# Design review: a minibinder against a Sphingomonadaceae thermonuclease family protein

A tyrosine projects from a strand of the target, a thermonuclease family protein from Sphingomonadaceae, offering both an aromatic ring and a hydroxyl. The site also includes a proline, a tryptophan and charged side chains of both signs.

Target sequence: MFSGVVRYVGDGDSLCIGPKGKPDRWVEVRLADFNAPELNERGGQRAKALLRQLAMGRRLVCTAGRRSYDRVVAACTRDGRAVGDELRRRGGTEGGR

Starting minibinder, 63 residues: MKFKKLNITLSELYKIYELLKSLDFNVSLYETPDGTVVLEINYKGKTYILITDDDDDIYYMVR

At the start, binder V38, E40 and I49 meet that tyrosine, target Y8, while binder F3 and I51 lie against target P23 and W26. Every structure and outcome here reflects how a predictive model sees the interface, and none is a laboratory measurement. Each trial applies substitutions to the incumbent, the best design so far, and is judged against it.

## Trial 1: positions 34 and 63

The substitutions are D to S at position 34 and R to E at position 63. Binder D34, in a loop, forms a salt bridge with target R7 and touches K20. Binder R63, on the fourth strand, pairs with target D11 and E28.

By the model, the variant is far less likely to bind. It has no reliable pose. Lost salt bridges and an acid facing target acids are plausible causes, but the two effects cannot be separated.

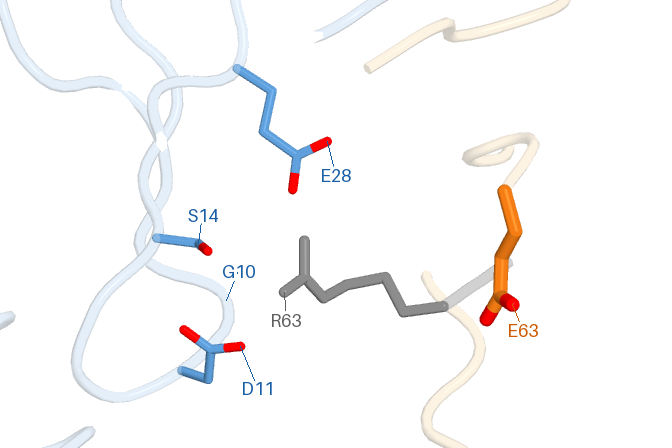
R to E at position 63, with the variant overlaid on the earlier pose, showing the old side chain in gray, the new in orange and target G10, D11, S14 and E28 in blue. Each close-up shows one of several predicted models, with close polar atoms joined by dashes; the discussion ignores those that don't recur across predictions.

## Trial 2: position 53

D to M at position 53 replaces a third-strand aspartate that rests on target P23.

Predicted binding becomes much less likely, and the model cannot place the binder with confidence. The longer, uncharged side chain may fit poorly here.

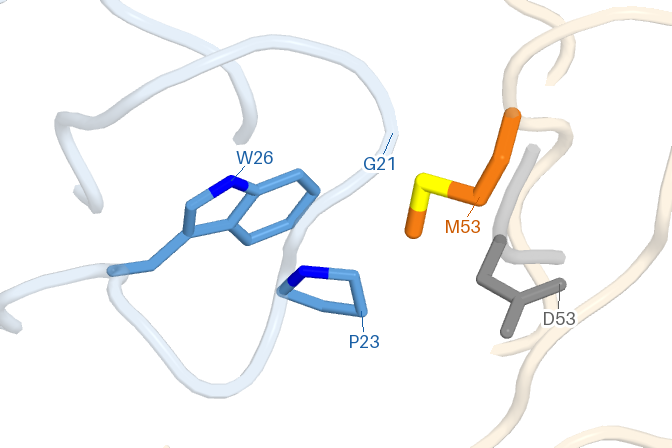
D to M at position 53, beside target G21, P23 and W26.

## Trial 3: positions 7 and 54

Two loop residues change: N to D at position 7 and D to E at position 54. Binder N7 has no consistent target contact, while D54 lies against target G21, hydrogen-bonded backbone to backbone.

The model finds this design more likely to bind, and it becomes the incumbent. Binder D7 still has no steady partner, whereas E54 keeps the G21 contacts and also reaches target K22. Glutamate's extra length probably helps, although position 7 may contribute.

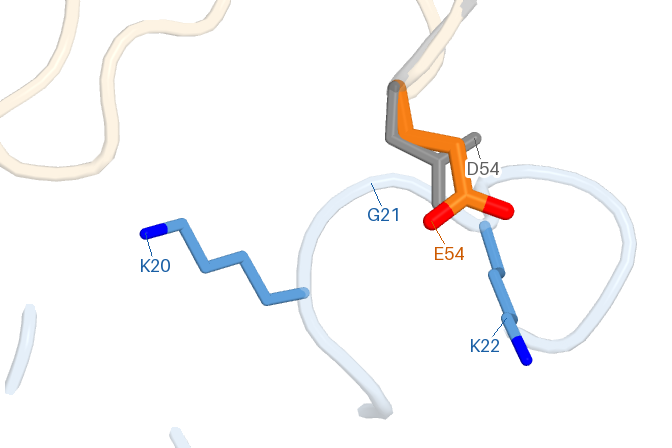
D to E at position 54, with target K20, G21 and K22.

## Trial 4: position 51

I to Y at position 51 alters a third-strand residue nestled against target P23 and W26.

The result is far less likely to bind, according to the model. No dependable pose emerges, and the likeliest inference is that the ring needs more room than isoleucine does.

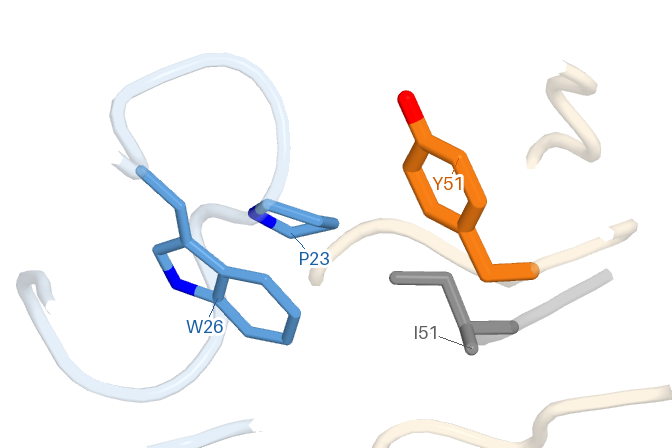
I to Y at position 51, near target P23 and W26.

## Trial 5: position 36

On the second strand, T to L at position 36 replaces a threonine that only grazes target W26.

Binding is predicted to be more likely, so L36 is carried forward. Leucine settles against target G21 and W26, and its larger nonpolar surface probably suits the tryptophan ring. Elsewhere, binder E40 gains a salt bridge with target R52, and binder M61 meets target E28.

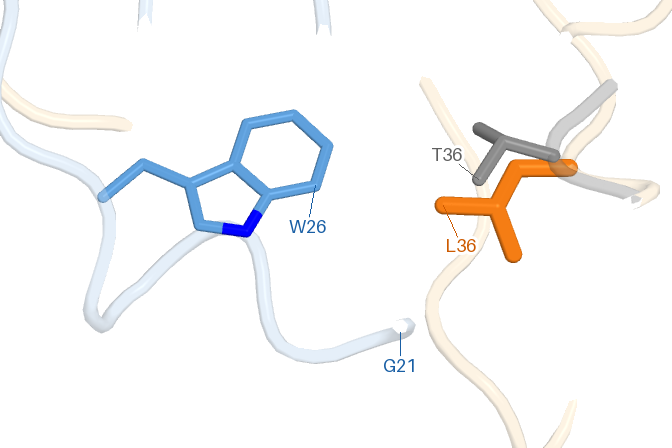
T to L at position 36, alongside target G21 and W26.

## Trial 6: positions 1 and 32

This trial combines M to L at position 1 with T to Y at position 32. Binder M1 touches target D70 and hydrogen-bonds through its backbone to E28 and D70. Binder T32, on the first strand, brushes target R7.

The model rates the pair far less likely to bind. L1 stays against target D70 without the hydrogen bonds, and Y32 takes over target M56 from binder P33. Binder Y30 loses its hydrogen bond and packing with target R52, although binder V38 and I51 gain contact with target Y8. The interface appears to shift, and either substitution could be responsible.

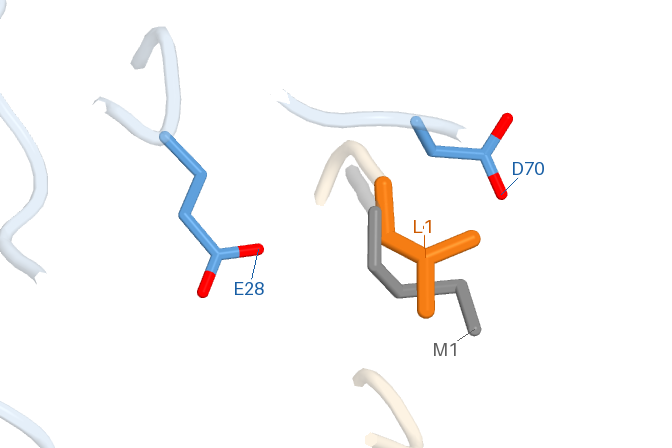
M to L at position 1, with target E28 and D70.

## Trial 7: position 2

K to R at position 2 changes a loop lysine in faint contact with target D24, W26 and D70.

The predicted likelihood of binding is about the same, and the incumbent stays. R2 merely skims target D70, so one loosely engaged positive charge seems to replace another.

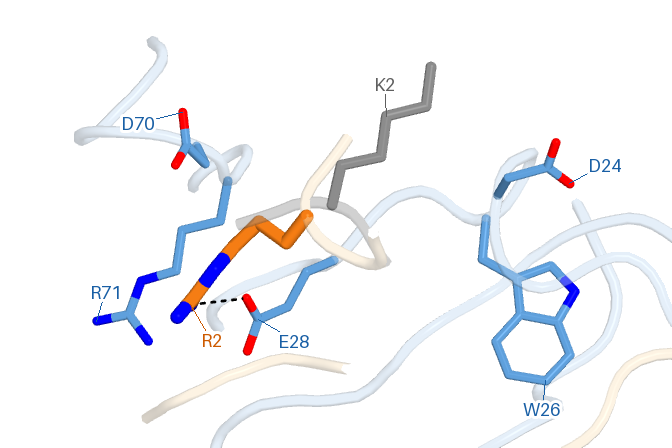
K to R at position 2, among target D24, W26, E28, D70 and R71.

## Trial 8: positions 2 and 53

K to F at position 2 accompanies D to W at position 53. The lysine brushes target D24, W26 and D70, and the aspartate rests on target P23.

This variant is much less likely to bind in the model's view. F2 only grazes target W26, while W53 lies against target K20, G21 and W26 instead of P23. Binder M1 and Y30 lose their hydrogen bonds to the target. Together with trial 2, this suggests that large hydrophobic residues suit position 53 poorly, though F2 may share the blame.

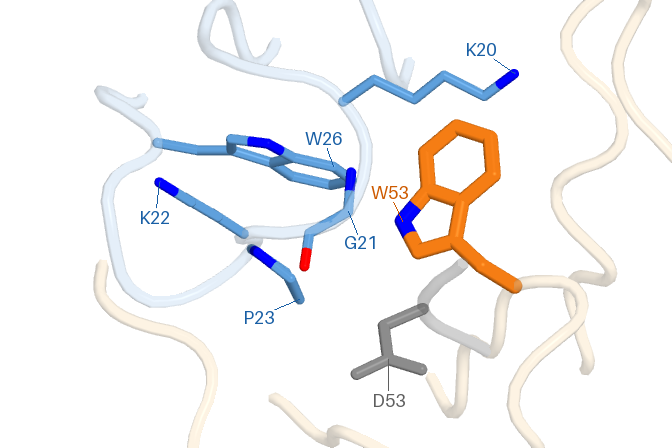
D to W at position 53, with the old binder overlaid on the new pose, near target K20, G21, K22, P23 and W26.

## Trial 9: positions 30 and 54

The substitutions are Y to H at position 30 and E to R at position 54. Binder Y30, on the first strand, packs against and hydrogen-bonds to target R52. Binder E54 holds target G21 and, in the incumbent, forms a salt bridge with K22.

Computed binding is far less likely. H30 makes no lasting contact, and binder E40 also lets go of target R52. R54 keeps target G21 and hydrogen-bonds to the K20 backbone, but loses K22. Either set of losses could explain the result.

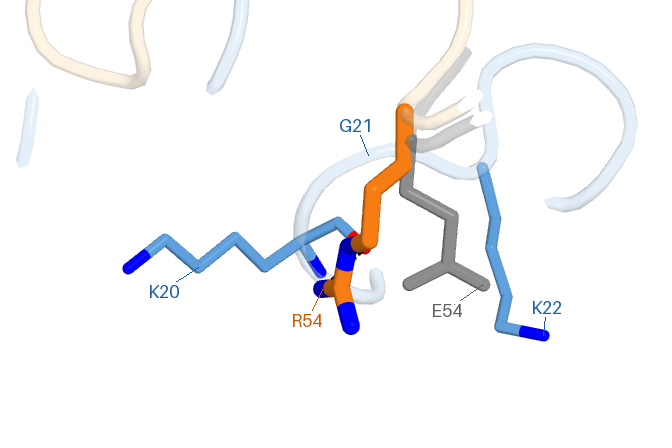
E to R at position 54, beside target K20, G21 and K22.

## Trial 10: positions 33 and 54

P to M at position 33 joins E to K at position 54. The loop proline sits on target M56, and the glutamate engages target G21 and K22.

The model judges the design far less likely to bind. M33 retains target M56, which binder T32 now touches too, while binder Y30 stops packing against target R52. K54 preserves the G21 contacts without the salt bridge. A positive charge near target K22 looks unfavorable, but neither this trial nor trial 9 isolates it.

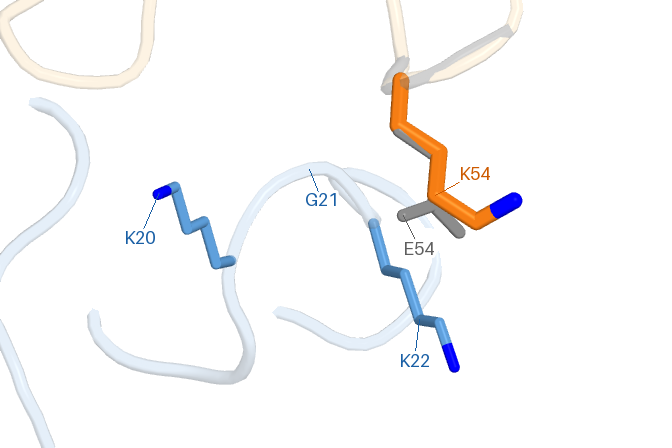
E to K at position 54, with target K20, G21 and K22.

## Trial 11: positions 1 and 32

This trial makes M to N at position 1 and T to N at position 32. The methionine's backbone bonds to target E28 and D70, and the threonine lightly touches target R7.

By the model, binding is about as likely as before, and neither substitution is kept. N1 hydrogen-bonds to target E28 and D70, and N32 still just reaches R7. Binder Y30 and E40 lose their polar links to target R52, and binder M61 leaves target E28. The contacts do not explain why these losses cost so little.

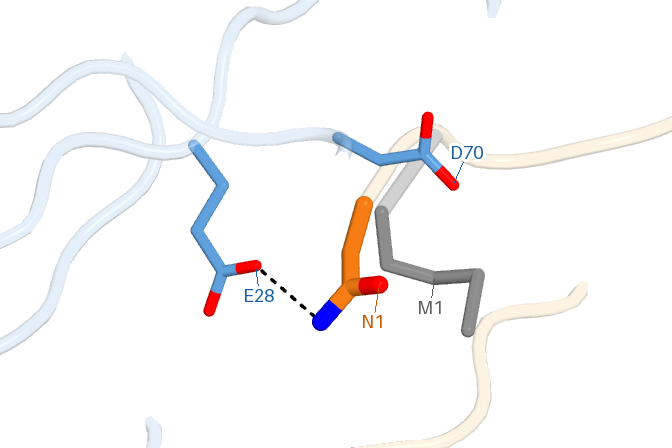
M to N at position 1, near target E28 and D70.

## Trial 12: positions 3 and 40

F to L at position 3 comes with E to P at position 40. Binder F3, in a loop, covers target P23 and W26. Binder E40, on the second strand, packs against and hydrogen-bonds to target Y8 while pairing with K48 and R52.

The variant is predicted to be far less likely to bind, and its placement is uncertain. Proline removes the charge and may distort the strand, while leucine may cover less surface than phenylalanine.

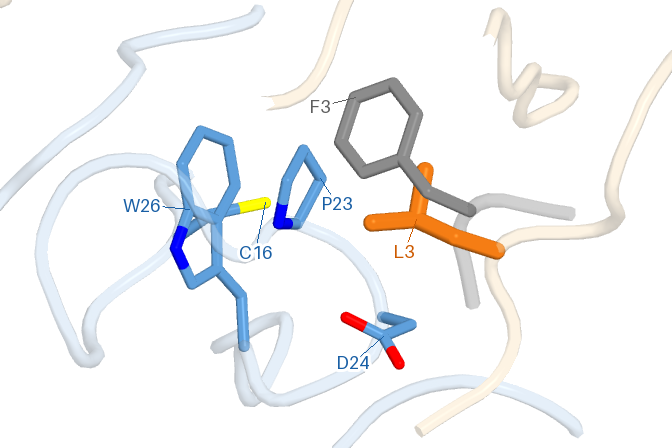
F to L at position 3, with target C16, P23, D24 and W26.

## Trial 13: position 40

E to Q at position 40 puts an amide in place of the carboxylate that meets target Y8, K48 and R52.

This alone makes binding far less likely, by the model. Q40 scarcely reaches target Y8 and K48. Binder Y30 loses target R52 and binder M1 its bond to target E28, though binder E54 adds packing with target K22. Since glutamine is nearly glutamate's size, the negative charge is probably what matters.

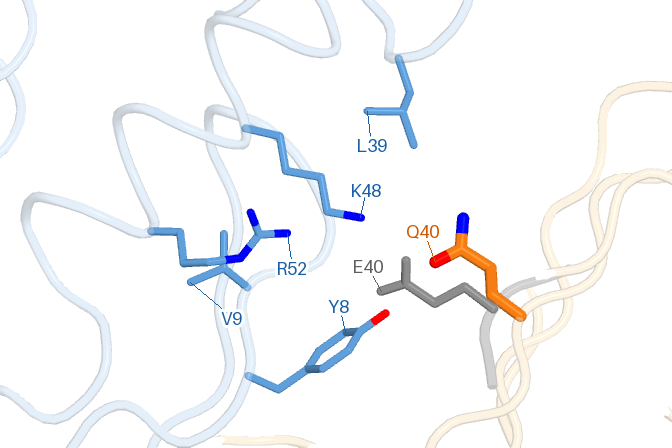
E to Q at position 40, among target Y8, V9, L39, K48 and R52.

## Trial 14: position 51

I to W at position 51 replaces the isoleucine lying against target P23 and W26.

The model considers binding much less likely and finds no convincing pose. Tyrosine and tryptophan fare alike, which suggests too little space for a large ring.

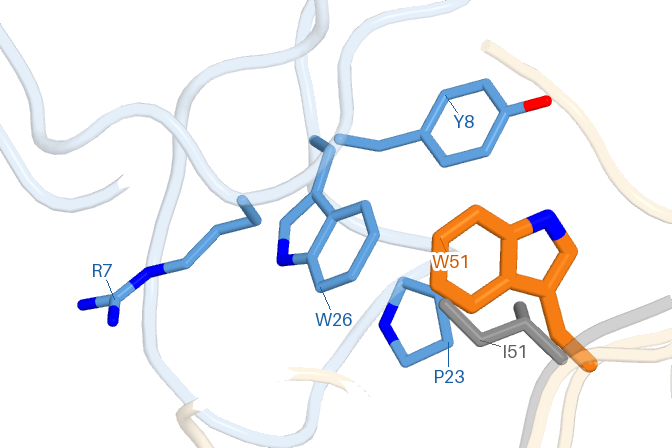
I to W at position 51, beside target R7, Y8, P23 and W26.

## Trial 15: positions 33 and 40

P to T at position 33 is paired with E to Y at position 40. The proline contacts target M56, and the glutamate contacts target Y8, K48 and R52.

As modelled, the design is far less likely to bind, with no trustworthy pose to inspect. Given trial 13, losing the carboxylate could be enough, leaving the effect of T33 unknown.

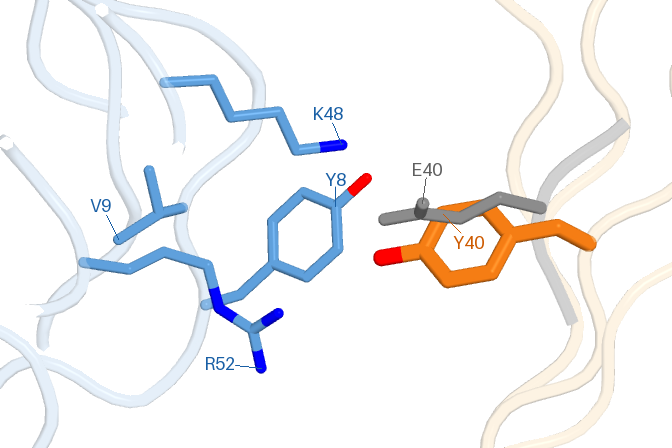
E to Y at position 40, near target Y8, V9, K48 and R52.

## Trial 16: position 34

D to N at position 34 changes the loop aspartate that pairs with target R7 and leans on K20.

Binding becomes far less likely in the prediction, and the pose is unresolved. Asparagine keeps roughly the same shape, so the salt bridge appears important. Its loss could also account for trial 1.

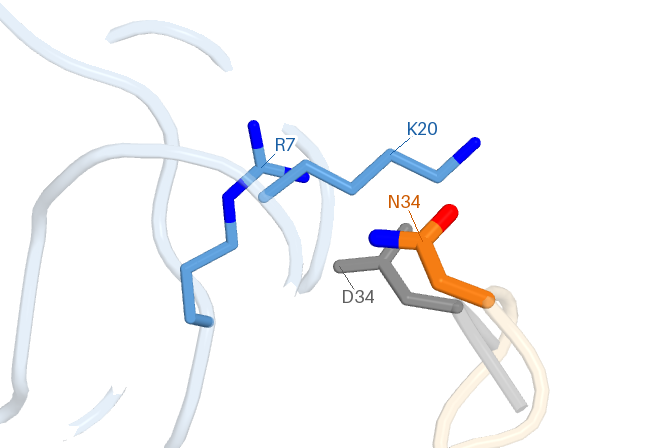
D to N at position 34, with target R7 and K20.

## Trial 17: positions 36 and 54

The substitutions are L to N at position 36 and E to D at position 54. The leucine lies on target G21 and W26, and the glutamate engages target G21 and K22.

The model finds this variant less likely to bind. N36 only skims leucine's partners, D54 keeps target G21 but loses K22, and binder M61 leaves target E28. This fits the inferences from trials 3 and 5 about reach and nonpolar surface, without separating them.

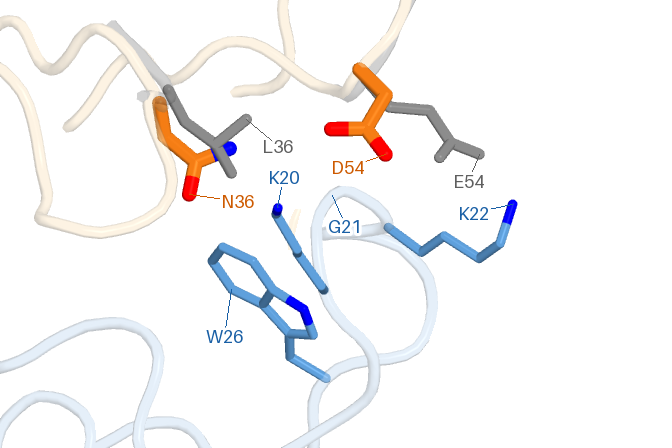
E to D at position 54 and L to N at position 36, beside target K20, G21, K22 and W26.

## Trial 18: positions 1 and 49

M to S at position 1 accompanies I to T at position 49. The methionine touches target D70 and makes backbone hydrogen bonds to E28 and D70. The third-strand isoleucine rests on target Y8.

By the model, this design is more likely to bind, and both substitutions enter the incumbent. S1 hydrogen-bonds to the backbone of target P23 and W26, touches D24 and R25, and bonds through its own backbone to D70. T49 stays against target Y8 and adds a hydrogen bond to it. Binder K2 gains a salt bridge with target E28 as binder M61 leaves it, binder F3 reaches target Y8, and binder R63 is no longer close to the like charge of target R71. Both small hydroxyl side chains plausibly help, but neither is tested alone.

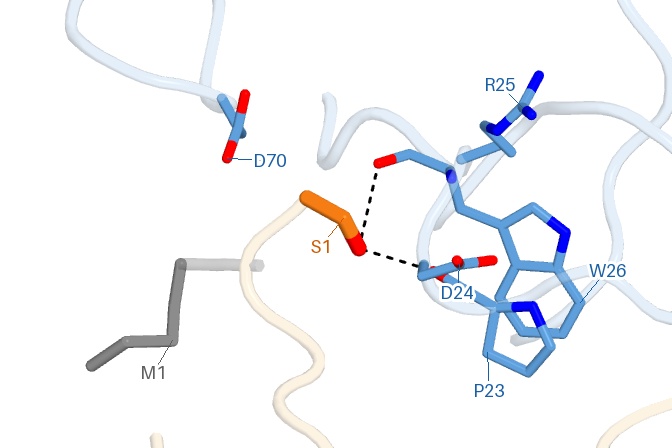
M to S at position 1, with the old binder overlaid on the new pose, near target P23, D24, R25, W26 and D70.

## The resulting design

The best design overall comes from trial 18 and carries S1, D7, L36, T49 and E54. The model is confident in its interface and rates it far more likely to bind than the starting design.

Final sequence: SKFKKLDITLSELYKIYELLKSLDFNVSLYETPDGLVVLEINYKGKTYTLITDEDDDIYYMVR

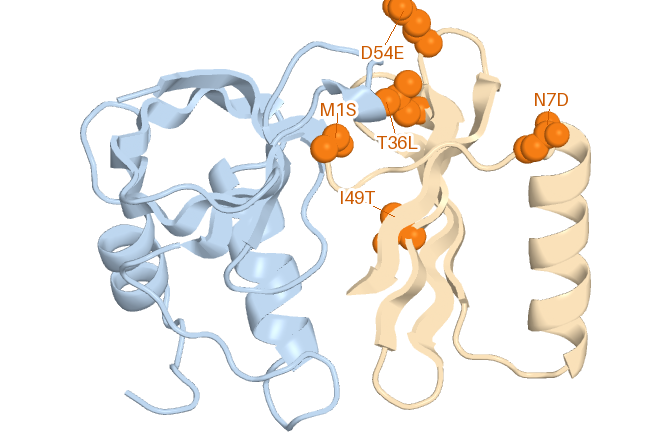
The whole final complex, with the target pale blue, the binder pale orange and side chains that differ from the start as orange spheres.

## What this target wants from a binder

The predictions favor acids facing the target's basic residues. The clearest cases are binder E40, against target Y8, K48 and R52, and binder D34, against target R7. Even the matching amides are strongly disfavored. Glutamate also appears preferable at position 54, where it reaches target K22, though that evidence comes from paired substitutions.

Around target W26, they favor medium-sized nonpolar side chains, namely binder L36 and I51. Binder F3 shares this patch, while Y30 meets target R52, P33 meets target M56, and R63 pairs with target D11 and E28. These last four binder residues are reasonable to retain, although none is changed alone. Small hydrogen-bonding residues, serine at position 1 and threonine at position 49, are favored together.

The predictions argue against removing the charge at binder positions 34 or 40, placing large rings at 51, or putting bulky hydrophobic residues at 53. More tentatively, they disfavor a positive charge at 54 and a small polar side chain at 36.